Reshaping a minibinder for a PepSY domain

Our story began at a lysine, reaching out from a helix of the target into a cluster of binder side chains. The target was a PepSY domain-containing protein from Desulfomonile tiedjei, possibly just one domain of it, and the binder was 90 residues long. Every structure and outcome here came from computation, and no binding was measured in the laboratory.

The target sequence was: MIDAKKAAMVAANYLMEILERRPDGLEVEEIELSDDDFYWLVTLGYDVDPLGRNRKYKVFRIRADSGEVESMKIRWNE

The starting binder was: MSRRSRRFRRKFLVGGNFVEMLLNGPSAEQILRDFERQAERILRRFPPEEAEDHIEFHYRVYLQFAEDEGLDDRTYRDLERIYRRYRRRV

A model of the two together, with the target as the first chain:
């Protein structure tokens, strides 16, 4: 089982690969272990507007046994 | 109560220099200072039962940082000493 640190690294690398850069204000906001222990849920936040303070949040569902990213989804209401 | 009703205790707030430590590899000093800062924040923000779980989560994460950077036994002893100090306060 991968640990929380590795899950956060996997999520950060996955996001940066999709965006093709390190976004401004990139932070790990939350880390959660799913109730069945099969998944890490890593929430990353980052800035999308260099002129203003607009942030996006993505929740990465990562298999705890392999480190495979199963999904990346938008978190609303922040 | 089901296991899912404890979801807040399994959700851990992260912050501080975490991304920098992930991407750039922290020194022993950064690990120890950041863990101590997080433990103090946790004690201020959470009731004792939640604080215990959060402090343990962060302790395990900072141990992993130390292991991944190949830091020496002194760092592990210092982390454990800090953890035991905060654990006595919860």
């Amino acid at each position: 089982m991968i640990d929380a640190k590795k899950a956060a690294m996997v999520a950060a690398n996955y996001l940066m690969e999709i965006l093709e850069r390190r976004p401004d204000g990139l932070e790990v906001e939350e880390i959660e272990l799913s109730d069945d222990d099969f998944y890490w849920l890593v929430t990353l936040g980052y800035d999308v507007d260099p002129l203003g303070r607009n942030r996006k949040y993505k929740v990465f569902r990562i298999r705890a046994d392999s480190g495979e990213v199963e999904s990346m989804k938008i978190r609303w209401n922040e | 109560m089901s296991r899912r009703s404890r979801r807040f205790r399994r959700k851990f707030l992260v912050g501080g220099n975490f991304v920098e430590m992930l991407l750039n590899g922290p020194s022993a000093e950064q690990i120890l200072r950041d863990f101590e800062r997080q433990a103090e924040r946790i004690l201020r923000r959470f009731p004792p039962e939640e604080a215990e779980d959060h402090i343990e989560f962060h302790y395990r994460v900072y141990l992993q940082f130390a292991e991944d950077e190949g830091l020496d036994d002194r760092t592990y002893r210092d982390l454990e000493r800090i953890y035991r100090r905060y654990r006595r306060r919860v």

That lysine was the target's K5. Binder helices covered the surface around it, while a short binder strand paired with the target's strand at I31. Each round changed the binder and was compared with the parent sequence, the best design up to then.

Round one changed R to M at position 10, F to W at 65 and D to L at 68. The loop arginine had gripped the target's L33, S34 and D37, while the two helix residues met its K5. The probable effect was a severe impairment. No reliable pose emerged, perhaps because salt bridges were removed at both ends of the interface.

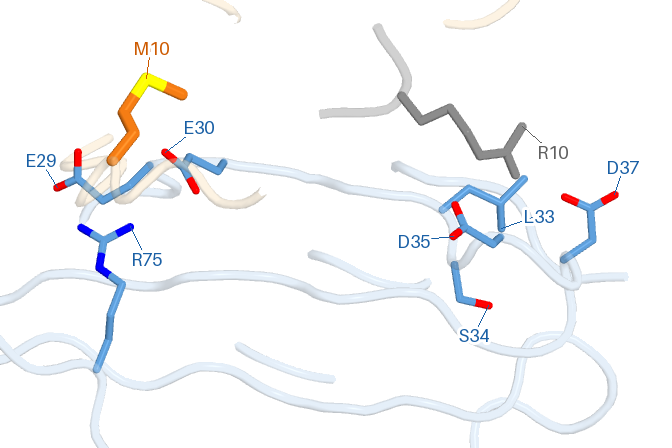
R to M at position 10, laid onto the parent's pose near target L33, S34 and D37, with the old side chain gray, the new one orange and target residues blue. The close-ups each come from a single predicted structure, whose polar contacts are dashed; a bond that most other predictions lack is treated as absent in the text.

Round two changed R to L at position 4, which had no steady contact, and K to R at 11, which touched the target's E32 and salt-bridged its E30. Predicted binding came out weaker. The new arginine kept only E30, and the binder's R10 lost its S34 hydrogen bond, L33 packing and D37 salt bridge. That loosened loop may explain the decline.

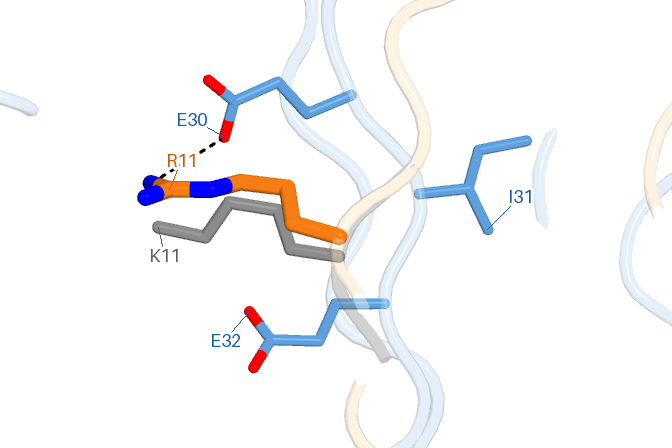
K to R at position 11, beside target E30, I31 and E32.

Round three changed R to K at position 10, against the target's L33 to D37 stretch, and F to Y at 12, whose backbone paired with the target's I31. This was probably neutral, and the parent stayed. Tyrosine kept the pairing. Lysine lost the hydrogen bonds but retained L33 packing and the D37 salt bridge, suggesting that a long, positive side chain could do much of the job.

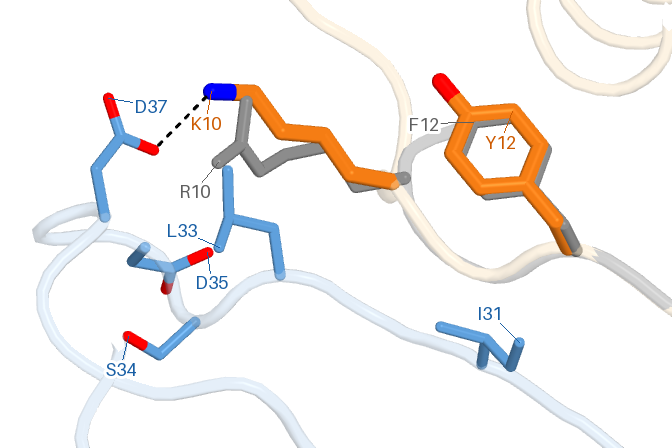
R to K at position 10 and F to Y at 12, with target I31, L33 and D37.

Round four changed F to H at position 12 and F to I at 57. The first had paired with the target's I31, and the second, from a helix, packed against its A4 and I31. Predicted affinity fell sharply. The model could not place the binder, possibly because both replacements offered less nonpolar bulk around I31.

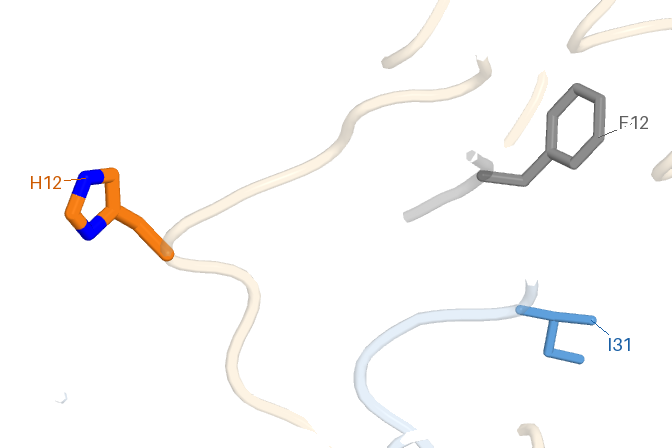
F to H at position 12, laid onto the parent's pose beside target I31.

Round five changed R to K at position 7, F to L at 18 and L to F at 23. Position 7 had no steady partner, 18 touched the target's A8 and V28, and 23 its M16 and R22. The prediction was a wash, leaving the parent in place. Leucine kept only V28, while the new ring reached M9, A12 and M16, so losses and gains may have cancelled.

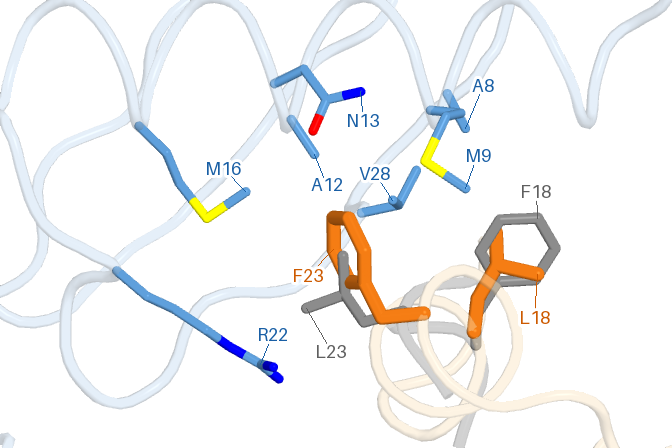
L to F at position 23 and F to L at 18, with target A8, M9, A12, M16 and V28.

Round six changed R to A at position 10, L to F at 22 and D to E at 68. These had held, respectively, the target's L33 to D37 stretch, its helix at K5, A8 and M9, and the charge on K5. Computed binding came out far weaker. There was no trustworthy pose. Alanine cannot form a salt bridge, and phenylalanine may have crowded the helix.

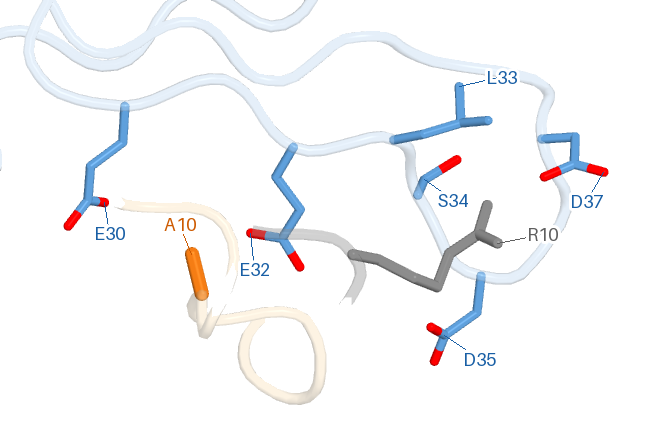
R to A at position 10, laid onto the parent's pose near target L33, S34 and D37.

Round seven changed R to A at position 3, which had no steady contact, K to R at 11, against the target's E30 and E32, and F to Y at 12, paired with its I31. This was probably a much better binder, and it became the parent. Arginine packed on both glutamates without the former salt bridge, tyrosine kept the pairing, and the binder's R10 gained a hydrogen bond to the target's D35 backbone. Both strand changes had appeared before without a gain, so the combination, or the lost charge at 3, may have mattered.

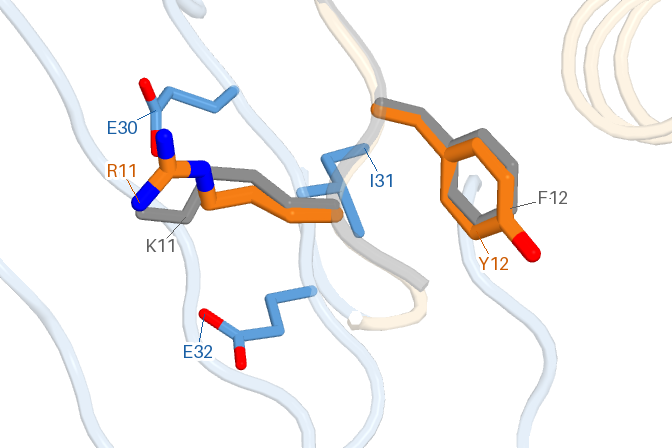
K to R at position 11 and F to Y at 12, along target E30, I31 and E32.

Round eight changed P to A at position 26, in a loop, and I to A at 42, in the second helix. Neither had steadily touched the target. Predicted affinity improved, and this became the parent. The alanines made no contacts either, but the binder's F18 regained the packing on target A8 seen in the starting design. The helices may have settled differently, though contacts explained little.

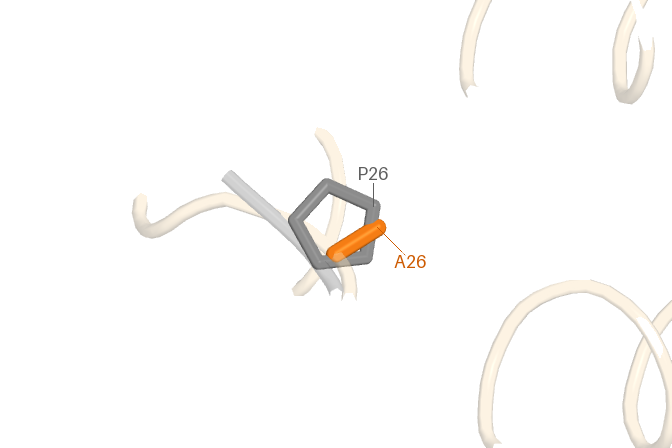
P to A at position 26, with no target residue close enough to be drawn.

Round nine changed R to I at position 11, against the target's E30 and E32, and F to W at 18, against its A8 and V28. The probable result was a large impairment. Both kept their partners, and tryptophan also reached the target's I31. However, the binder's F57 lost I31 and its Q64 lost the target's D3, as though the larger ring had nudged the third helix aside.

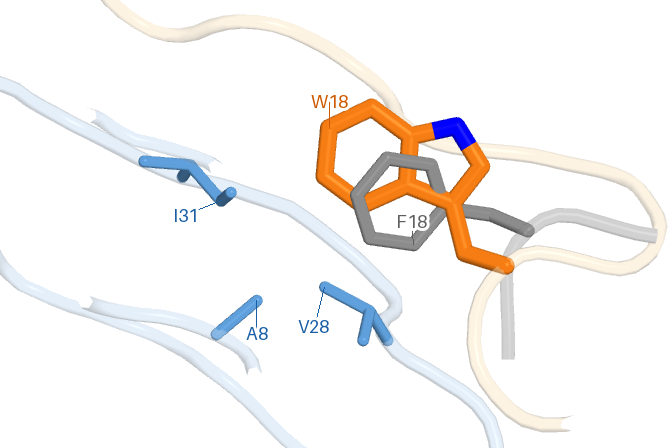
F to W at position 18, among target A8, V28 and I31.

Round ten changed R to H at position 10, which held the target's L33, S34, D35 and D37, and F to R at 65, which lay against its K5. Binding was predicted to be far weaker. No dependable pose was found. Histidine is shorter and mostly uncharged, and an arginine beside K5 would be expected to repel it.

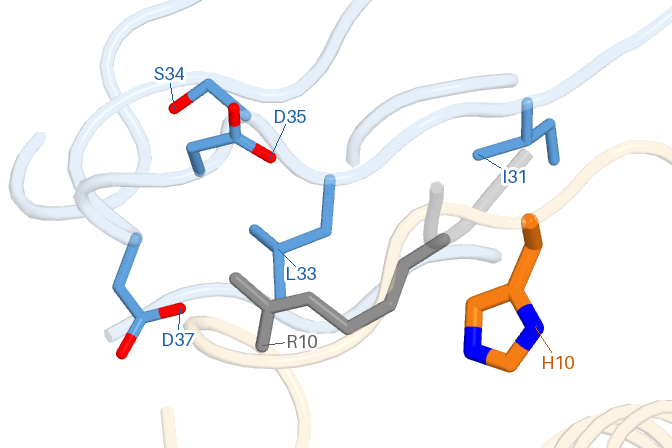
R to H at position 10, laid onto the parent's pose near target L33, S34, D35 and D37.

Round eleven changed F to I at position 57, against the target's A4 and I31, and F to W at 65, against its K5. This was probably a much poorer binder. Its placement was uncertain. Each change had already featured in a design without a clear pose, hinting that the third helix fitted best with its phenylalanines, although neither was tested alone.

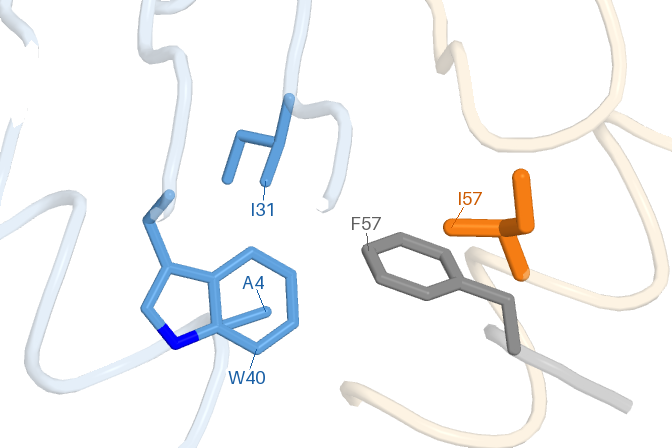
F to I at position 57, near target A4, I31 and W40.

Round twelve changed R to L at position 10, the contact to the target's L33 to D37 stretch, and V to Y at 19, which packed on its L26 and E27. Predicted affinity declined steeply. The complex had no convincing pose. Leucine could offer nothing to the charge on D37, and tyrosine may have been too large for the valine's place.

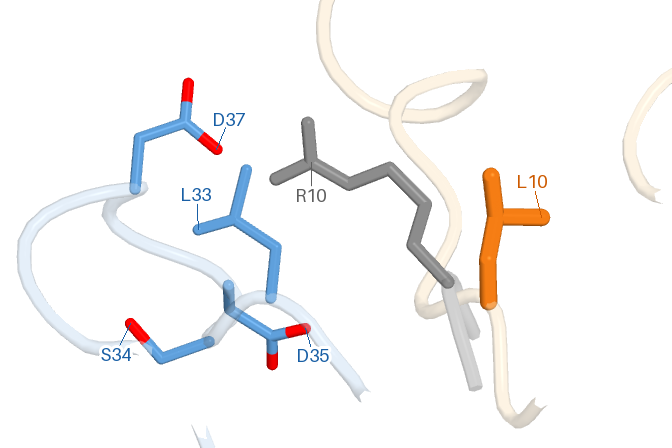
R to L at position 10, near target L33, S34, D35 and D37.

Round thirteen changed V to S at position 14, E to S at 20 and D to F at 68. The valine had packed on the target's V28, E30 and I31 and paired with its E29 backbone, while the acids salt-bridged its R22 and K5, respectively. A heavy impairment was predicted. No settled pose remained, plausibly because nonpolar packing and charge pairing went together.

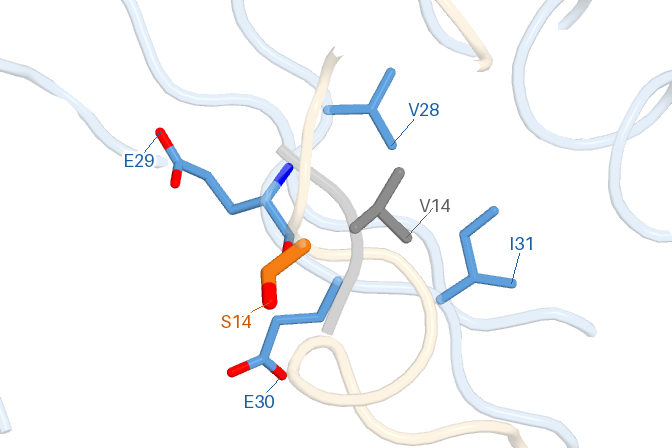
V to S at position 14, laid onto the parent's pose along target V28, E29, E30 and I31.

Round fourteen changed F to I at position 18, against the target's A8 and V28, and L to F at 22, against its K5, A8 and M9. Modelled binding came out much weaker. The binder could not be docked with confidence. These helix neighbors shared A8, and moving the ring from one to the other may have spoiled the fit around that small residue.

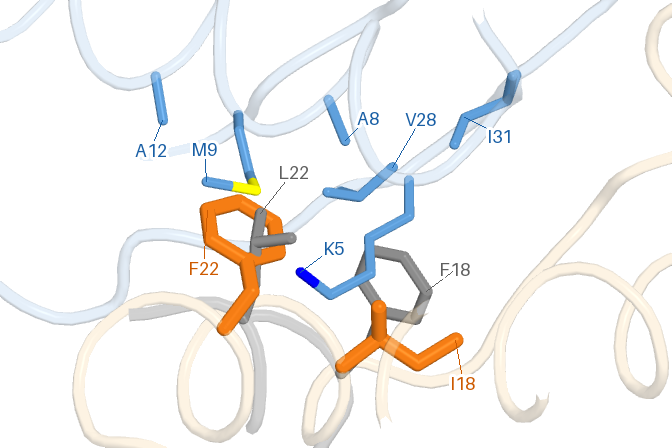
L to F at position 22 and F to I at 18, with target K5, A8, M9 and V28.

Round fifteen changed R to L at position 10, which held the target's L33 to D37 stretch, and Q to F at 64, which touched its D3 and K5. This was probably far worse at binding. The pose was unresolved. Both changes put nonpolar groups beside charged target residues, a likely mismatch.

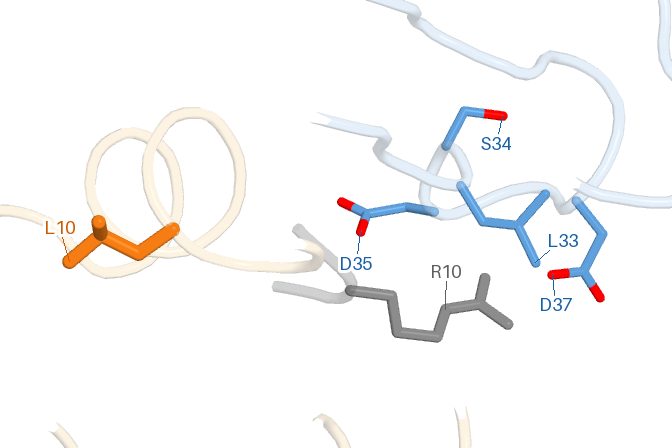
R to L at position 10, laid onto the parent's pose near target L33, S34, D35 and D37.

Round sixteen changed Y to F at position 12, paired with the target's I31, and F to M at 18, against its A8 and V28. Computed affinity dropped substantially. The pairing survived, but methionine kept only V28, and the binder's R10 lost its bond to the target's D35. Leucine at 18 had shed A8 without an overall penalty in round five, so the tyrosine may have mattered, or the new ring at 23 had compensated then.

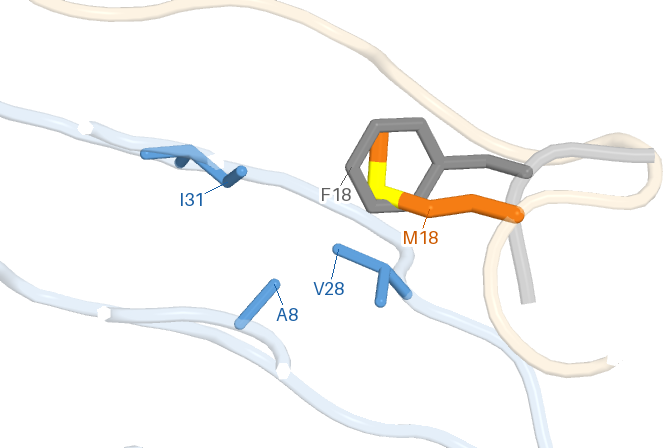
F to M at position 18, among target A8, V28 and I31.

Round seventeen changed R to I at position 10, against the target's L33 to D37 stretch, and L to S at 22, against its K5, A8 and M9. The probable outcome was a major impairment. No credible pose appeared. A polar contact had become greasy and a greasy one polar, and either could have been responsible.

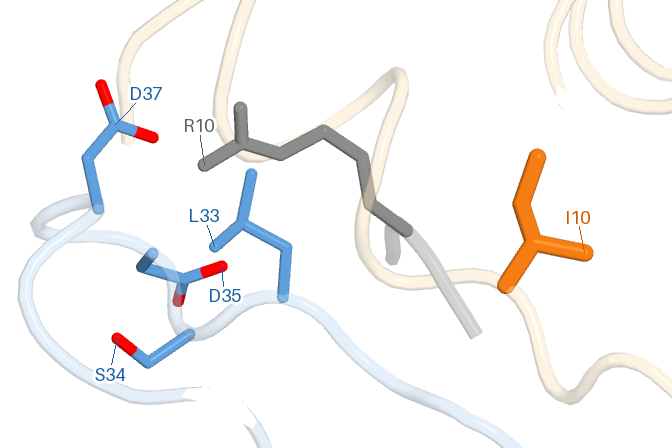
R to I at position 10, laid onto the parent's pose near target L33, S34, D35 and D37.

Round eighteen changed R to L at position 11, against the target's E30 and E32, and F to M at 57, against its A4 and I31. Predicted binding came out far weaker. Methionine made no steady contact, and the strand seemed to slip. Position 11 now paired with the target's I31 and position 13 with its E29, while the binder's R10 left L33 and S34 for a salt bridge with E32. The original residues may have helped hold the strands in register.

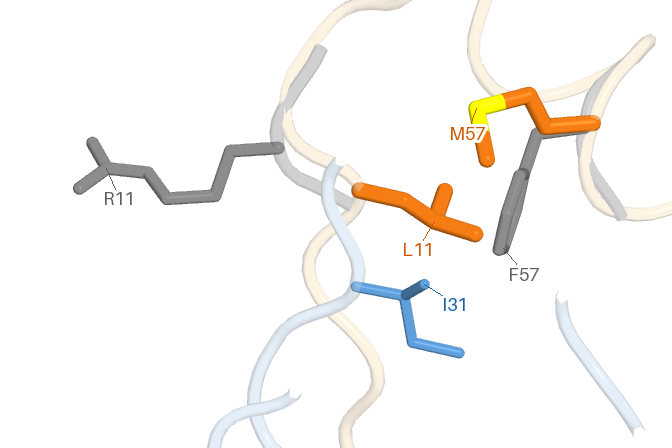
R to L at position 11 and F to M at 57, near target I31, with the old binder laid onto the new pose.

Round nineteen changed R to A at position 9, R to V at 10 and E to D at 20. The first had grazed the target's E32, the second held its L33 to D37 stretch, and the third salt-bridged its R22. This was probably a much weaker binder. Aspartate kept its bridge, but alanine had no partner, valine only brushed I31 and E32, and the binder's R11 lost E32. Release of the loop was the likeliest cause.

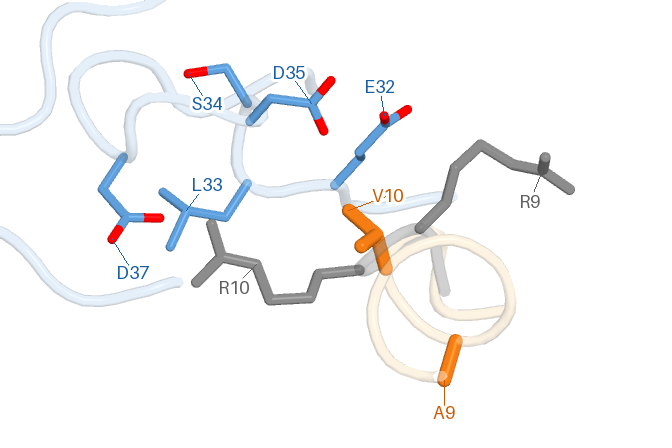
R to V at position 10 and R to A at 9, near target E32, L33 and D37.

The best design was therefore the one from round eight, predicted to bind far better than the start, with a confidently modelled interface. It carried R to A at position 3, K to R at 11, F to Y at 12, P to A at 26 and I to A at 42.

Its sequence was: MSARSRRFRRRYLVGGNFVEMLLNGASAEQILRDFERQAERALRRFPPEEAEDHIEFHYRVYLQFAEDEGLDDRTYRDLERIYRRYRRRV

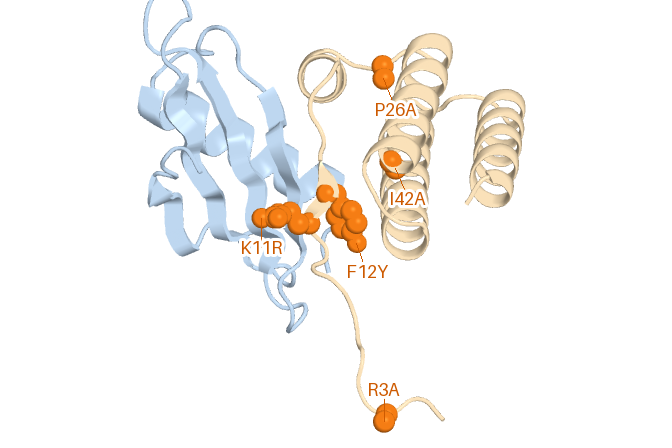
The final complex, with the target pale blue, the binder pale orange and the side chains that differ from the start as orange spheres.

So what did this target want? Changes always came in groups, so individual preferences remained inferences. The predictions favored a long, positive side chain at binder position 10, facing the target's L33 and D37, with arginine retained and lysine apparently tolerated. They favored arginine at 11 and tyrosine at 12 in combination, with the backbone at 12, 14 and 15 paired to the target's I31, E29 and V28.

In the middle, the favored design kept nonpolar binder residues V14, F18, V19, L22, L23 and F57 over the target's helix and strand. Around the target's K5 it kept the binder's Q64, F65 and D68, and opposite the target's R22 an acid at 20. The predictions argued against uncharged residues at 10, aliphatic ones at 11, larger rings at 18 or 65, a ring or serine at 22, and giving up the ring at 57.